Interviewer: The target is an amidase with this sequence: MKYQSIAVLAATIALAAAAPPQTAAPQPGASVTIANFAYAPATLTIAAGTTVRFRNDDSDAHTVTADDGMFDSGGLDAHGTYQHTFDQPGTYRYVCAIHPWMKGTIVVTPR

The starting design is a 79-residue minibinder: SEEEREEVRRMIEEVVDEVREIVEEKLSPRGQRIVMAKIEEIKEDLREALPKFSRRMRRAILRSFKKALKGLIEQYANQ

Predicted complex (target, then binder):
Amino acid sequence: MKYQSIAVLAATIALAAAAPPQTAAPQPGASVTIANFAYAPATLTIAAGTTVRFRNDDSDAHTVTADDGMFDSGGLDAHGTYQHTFDQPGTYRYVCAIHPWMKGTIVVTPR
Amino acid sequence: SEEEREEVRRMIEEVVDEVREIVEEKLSPRGQRIVMAKIEEIKEDLREALPKFSRRMRRAILRSFKKALKGLIEQYANQ
């Protein structure tokens, strides 16, 4: 179906595809999916104390590796998951250590 | 080295050139503009990152990059 390529808008609308209403931690709504060599949502905003679940839906291995070293999933194989709880407000940038163009951000607001 | 950075640039451009042919074959003019703009953004990230890796790892990373681009092209081909 041609409309499933709404993903064209997803480069700009990665935000919309990523943005169901954010729920308070530790709720199921705090999640990042890794697919097609990208994190979705590319930027996720959460309240301090939220646990974020990352899931690799690609067949290729990826990582969730913080620029500042605060968290690192190690290698996530297909279907692998990783969780991290963000207690401190701040902006946390991360990358895939294997695929350096893959970038994500977690914005943590005060409770 | 300057020689390593130039080799990296050539390796990236080889992949991009191959992918450009596919873009031109498969996508509408709008899809071509969108996908090529994204490719240009990623090229800079790769240019900065690849010199940190061995030649073997650079090849592996670029293989993954080509795979990612083919997936992106497929998304836009359904537009």
């Amino acid at each position: 179906m041609k409309y499933q390529s709404i993903a064209v808008l997803a480069a700009t609308i990665a935000l919309a595809a990523a943005a169901p209403p954010q729920t308070a931690a530790p709720q199921p709504g705090a999640s990042v999916t890794i697919a097609n060599f990208a994190y979705a949502p590319a930027t996720l905003t959460i309240a301090a104390g939220t646990t974020v679940r990352f899931r690799n839906d690609d067949s290729d291995a990826h990582t969730v590796t913080a620029d500042d070293g605060m968290f690192d999933s190690g290698g996530l194989d297909a279907h692998g998951t990783y969780q991290h709880t963000f207690d401190q407000p701040g902006t946390y940038r991360y990358v895939c250590a294997i695929h350096p163009w893959m970038k994500g951000t977690i914005v943590v607001t005060p409770r | 080295s300057e020689e390593e950075r130039e080799e990296v640039r050539r390796m990236i451009e080889e992949v991009v050139d191959e992918v450009r042919e596919i873009v031109e074959e498969k996508l509408s003019p709008r899809g071509q503009r969108i996908v090529m703009a994204k490719i240009e953004e990623i090229k800079e990230d790769l240019r900065e990152a690849l010199p940190k890796f061995s030649r073997r790892m650079r090849r592996a990373i670029l293989r993954s990059f080509k795979k990612a681009l083919k997936g992106l092209i497929e998304q836009y081909a359904n537009q």

What is the site like?

Designer: Mostly loops, carrying target residues N36, F37, D60, I98, H99, P100 and W101, with A38 and K103 on strands. Every structure and outcome here is a computed prediction, not a measurement.

Interviewer: The first trial is I61→M + S64→E, in binder helix 3. The start has no reliable pose, so their contacts are unknown. Does this favour binding or disfavour it?

Designer: It is predicted to disfavour it. No dependable pose emerges to explain why, and the start remains the incumbent.

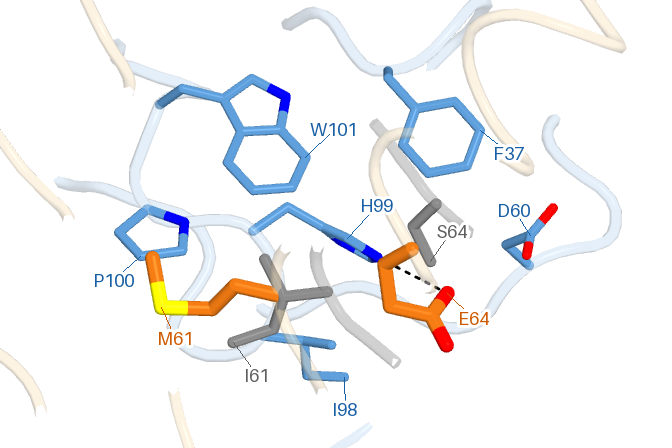
I61→M + S64→E near target F37, D60, H99 and W101, with old side chains gray, new ones orange and target residues blue. The close-ups each come from a single predicted structure, whose polar contacts are dashed; the description keeps to bonds found in a majority of the models.

Interviewer: Does I42→Q + L46→F, in helix 2 and also without known contacts, lose or gain modelled affinity?

Designer: It loses predicted affinity, and the binder's placement stays uncertain.

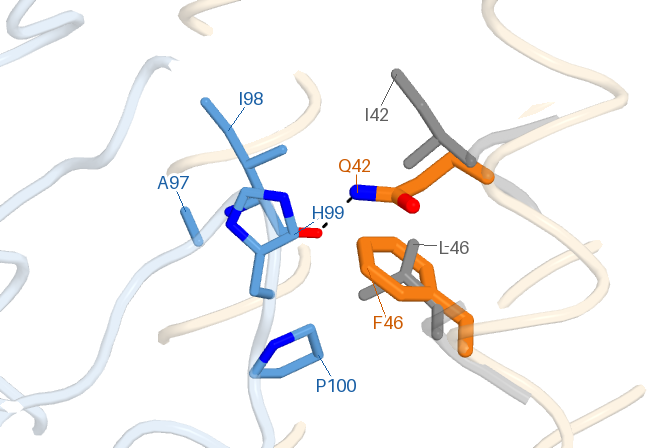
I42→Q + L46→F near target I98, H99 and P100, with the old binder laid onto the new pose.

Interviewer: Would I42→F + Q79→W, the latter at the binder's tail, help or hurt?

Designer: Hurt, according to the model. There are no trustworthy contacts to interpret before or after.

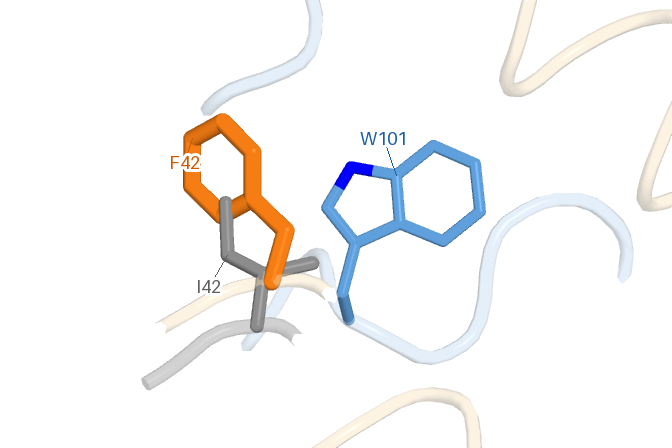
I42→F beside target W101.

Interviewer: Is S64→D alone expected to bind less well than the still unplaced start?

Designer: No, far better binding is expected, and it becomes the incumbent. A clear pose appears, with binder D64 against target F37 and H99, hydrogen-bonded to H99. That bond probably outweighs the like charge of nearby target D60. Glutamate may have been too long here, though its companion swap clouds the comparison.

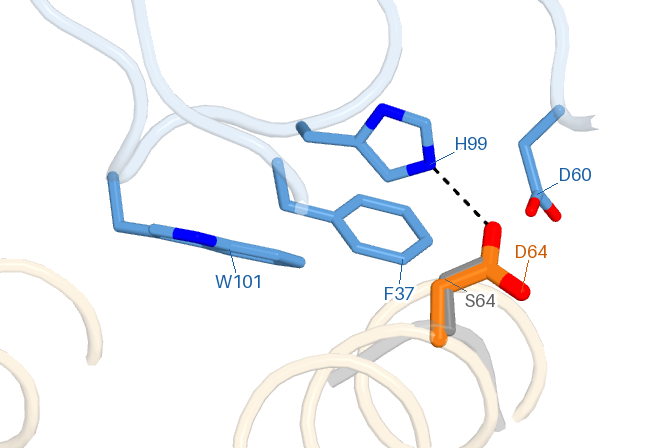
S64→D among target F37, D60, H99 and W101.

Interviewer: Take L46→H + D64→L + G71→N. Binder L46 rests on target W101, D64 bonds to target H99, and G71 grazes target N36. Is this predicted to bind more strongly?

Designer: No, it is predicted to bind far more weakly, with no settled pose. Leucine cannot keep the H99 bond, a plausible cause, but all three swaps could contribute.

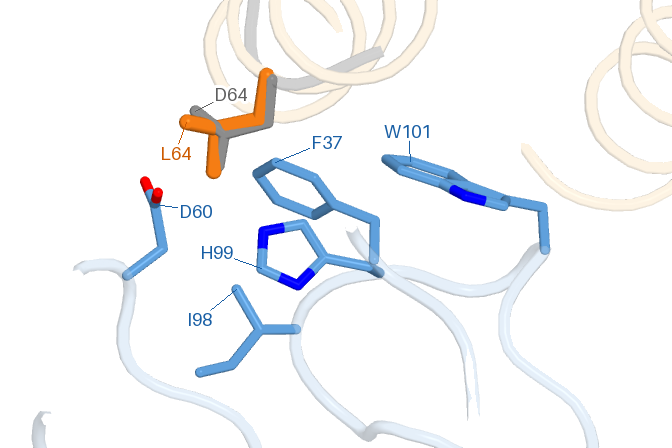
D64→L laid onto the earlier pose, near target F37, D60 and H99.

Interviewer: Binder A68 sits against target F37 and W101. Does A68→K favour binding or disfavour it?

Designer: It favours it in the prediction, so it is carried forward. K68 keeps both aromatic contacts, lies against target N36 and hydrogen-bonds to its backbone. Binder L46 also gains contact with target P100. Lysine probably suits because its hydrocarbon stem covers the rings while its amine reaches a carbonyl.

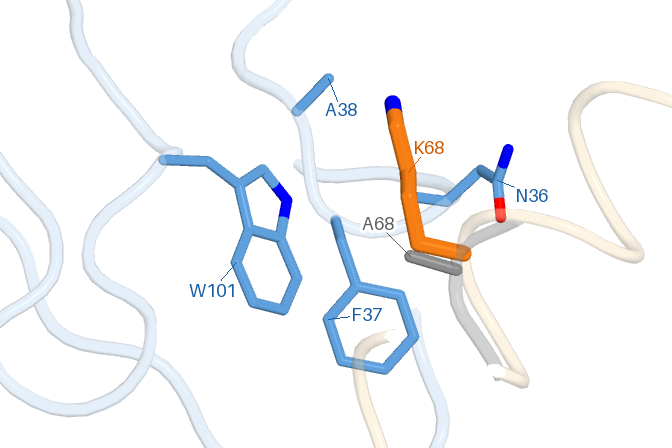
A68→K among target N36, F37, A38 and W101.

Interviewer: Now D45→E + K68→L + L72→N. Besides those K68 contacts, binder D45 leans on target W101 and salt-bridges target K103, while L72 brushes target N36. Is computed affinity lost or gained?

Designer: Much predicted affinity is lost, along with a defined pose. Leucine cannot make lysine's hydrogen bond, and glutamate may misplace the charge facing K103, but neither effect is isolated.

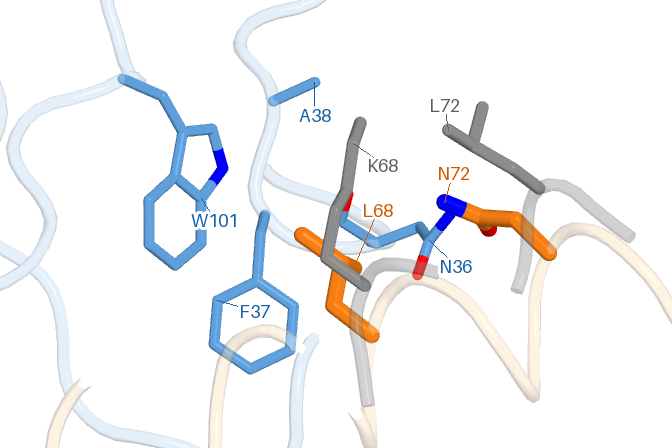
K68→L + L72→N laid onto the earlier pose, near target N36, F37 and W101.

Interviewer: Binder R33, in helix 2, has no lasting target contact. Would R33→E help or hurt?

Designer: Hurt badly, in the model, and the pose becomes uncertain. Contacts don't explain it; the charge reversal might disturb the binder itself.

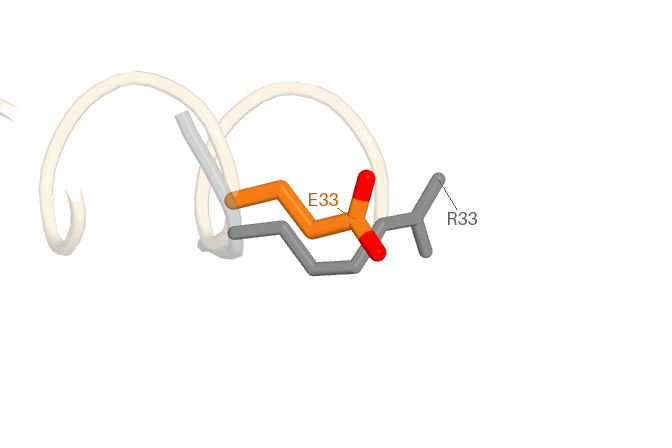
R33→E laid onto the earlier pose, with no target residue close enough to draw.

Interviewer: V23→I + A60→H changes binder helices 1 and 3, where neither residue steadily touches the target. Is weaker binding expected?

Designer: No, better binding is predicted, and both swaps join the incumbent. Neither new residue makes a steady contact, so the gain is unexplained.

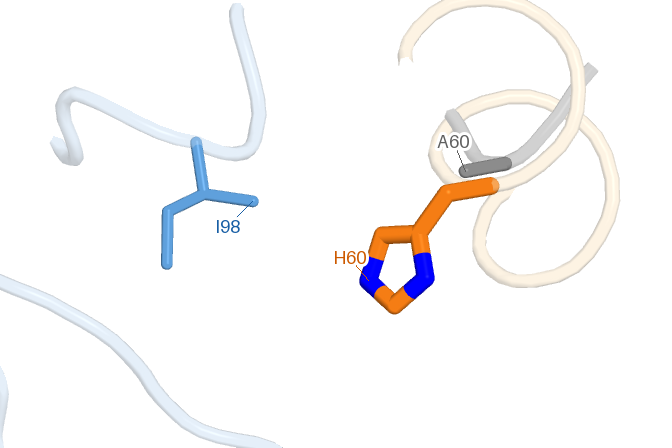
Binder A60→H near target I98.

Interviewer: In I42→P + D64→R, binder I42 starts against target W101, and D64 against target F37 and H99. Is stronger binding predicted?

Designer: No, far weaker binding is predicted, without a reliable pose. Proline may break helix 2, and arginine may be too long and wrongly charged to replace aspartate beside H99.

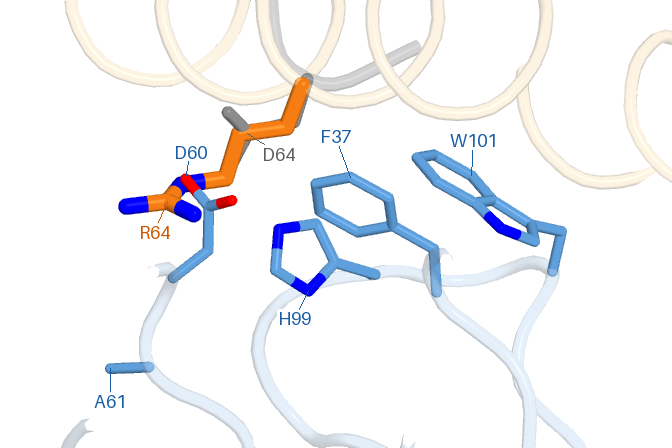
D64→R laid onto the earlier pose, near target F37, D60 and H99.

Interviewer: D45→L + D64→W + K68→S replaces the partners of target K103, H99 and N36, respectively. Does that favour binding or disfavour it?

Designer: It strongly disfavours modelled binding, and the binder has no clear placement. Disrupting the salt bridge and hydrogen bonds together is the likely reason.

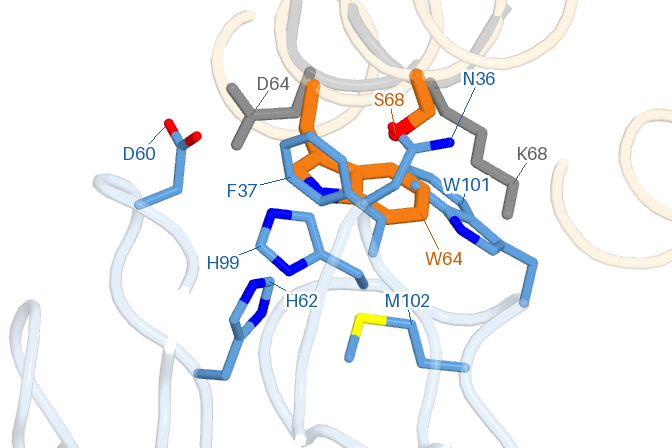
D64→W + K68→S laid onto the earlier pose, near target N36, F37, H99 and W101.

Interviewer: Consider I42→D + F53→L + K68→W. Binder I42 meets target W101, loop residue F53 skims target A97, I98 and P100, and K68 bonds to target N36. Does modelled affinity fall or rise?

Designer: Predicted affinity falls sharply, although a pose survives. D42 still meets W101, L53 loses its light contacts, and W68 lies on target F37 and W101 without engaging N36. Binder D45 gains target P100. The missing hydrogen bond or the extra charge against W101 could be responsible: touching a residue is not the same as suiting it.

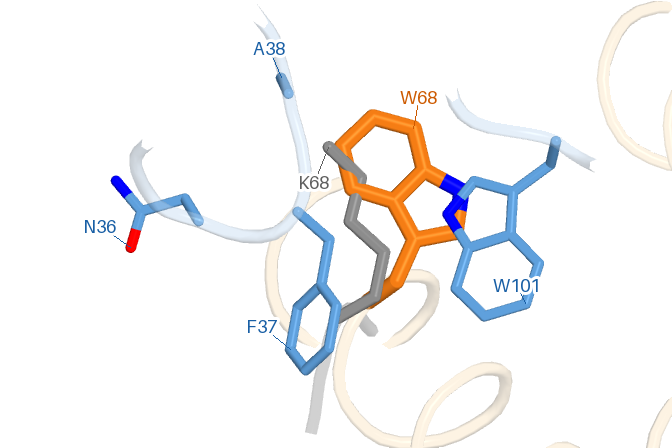
K68→W among target N36, F37, A38 and W101.

Interviewer: Binder G31, in helix 2, makes no persistent target contact. Would G31→H help or hurt?

Designer: It is expected to hurt greatly. H31 makes no steady contact either, yet the pose shifts. Perhaps the larger side chain disturbs how the binder's helices fit together.

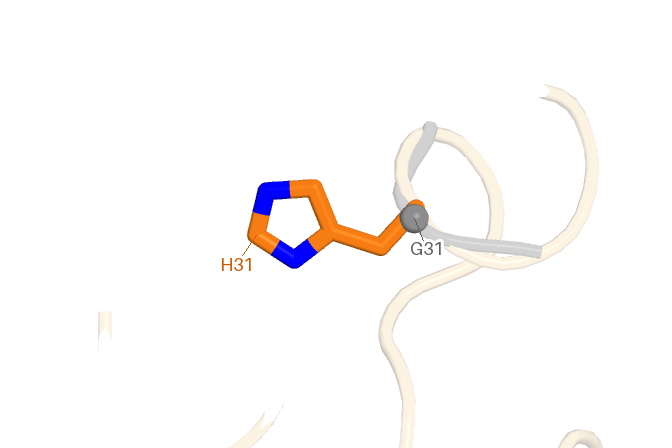
G31→H with the old binder laid onto the new pose and no target residue close enough to draw.

Interviewer: D64→V + K68→L changes the residues bonded to target H99 and N36. Is it expected to bind less well than the incumbent?

Designer: Yes, far weaker binding is predicted, with no dependable pose. Neither new side chain can hydrogen-bond, suggesting that hydrophobic contact alone is insufficient for this pair.

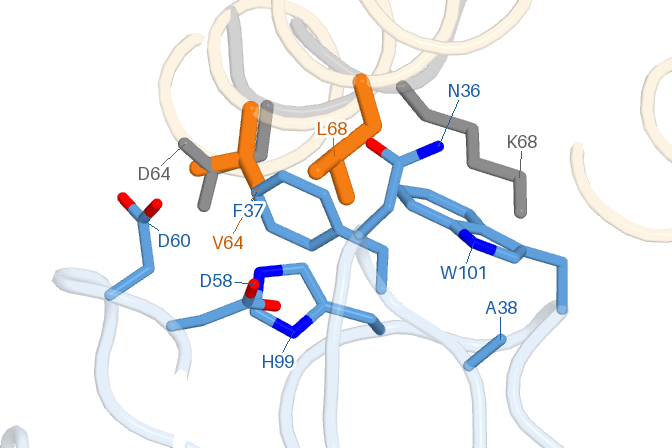
D64→V + K68→L laid onto the earlier pose, near target N36, F37, H99 and W101.

Interviewer: In E6→R + K26→R + I61→V, the two helix 1 residues lack steady target contacts, while I61 grazes target I98, P100 and W101. Is this predicted to bind more strongly?

Designer: Yes, stronger binding is predicted, making it the incumbent. V61 keeps the same faint contacts and neither arginine settles on the target, so contacts don't reveal which swap helps.

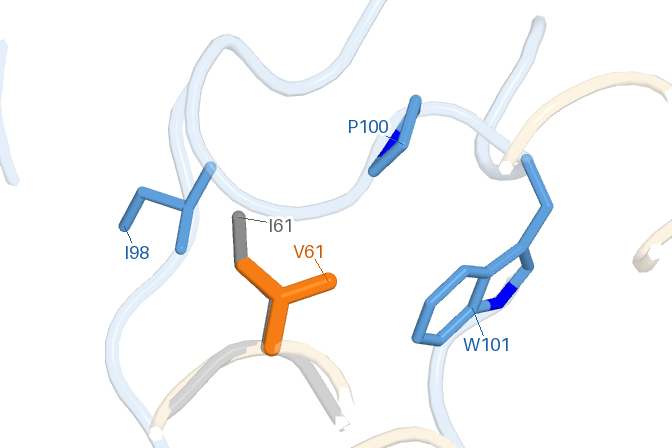
I61→V near target I98, P100 and W101.

Interviewer: For D45→M + F65→Y, both old residues rest on target W101, and D45 pairs with target K103. Is binding favoured or disfavoured?

Designer: Heavily disfavoured in the prediction, with the pose unresolved. Methionine cannot form the salt bridge, and tyrosine's hydroxyl may fit poorly; either could matter.

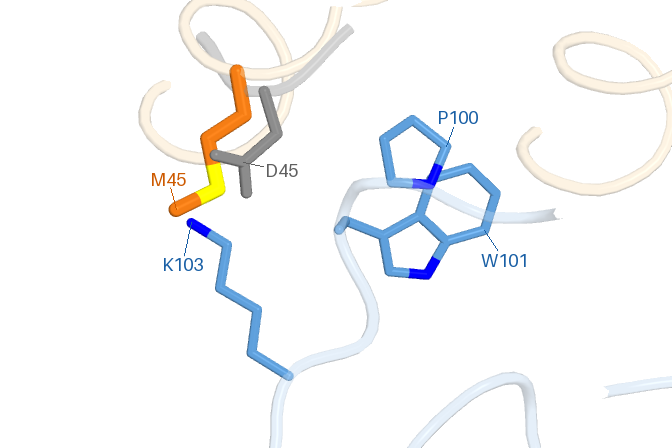
D45→M laid onto the earlier pose, near target P100, W101 and K103.

Interviewer: Which design is best overall?

Designer: The one carrying E6→R + V23→I + K26→R + A60→H + I61→V + S64→D + A68→K. It has a confidently modelled interface and is predicted to bind far better than the start. Its sequence is: SEEERREVRRMIEEVVDEVREIIEERLSPRGQRIVMAKIEEIKEDLREALPKFSRRMRRHVLRDFKKKLKGLIEQYANQ

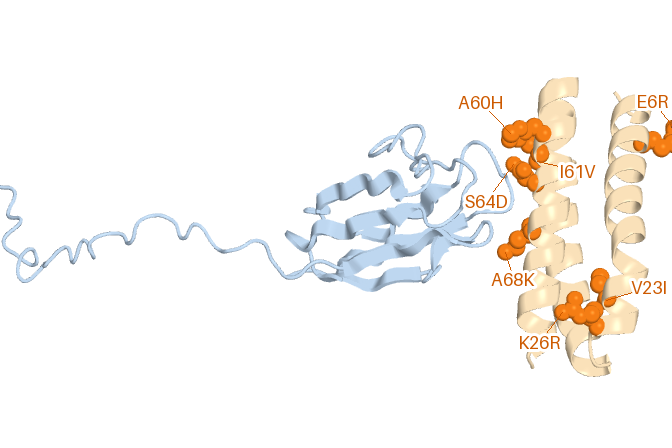
The whole final complex, with the target pale blue, the binder pale orange and side chains that differ from the start as orange spheres.

Interviewer: What does this target want from a binder?

Designer: The predictions favour a hydrophobic patch with well-placed polar partners. Binder I42, L46 and F65 cover target W101, L46 and A49 meet target P100, and M57 meets target I98. The best-supported choices, each isolated by a single swap, are aspartate at 64 for target H99 and lysine at 68 for the backbone of target N36. Binder D45 and K67 add salt bridges to target K103 and D60, though D45 is never changed alone and K67 is never changed at all.

The predictions disfavour combinations that strip those polar groups from 45, 64 or 68, or put polar residues at 42 or 46. They also disfavour glutamate at 33 and histidine at 31, so a position without target contacts is not necessarily free to change.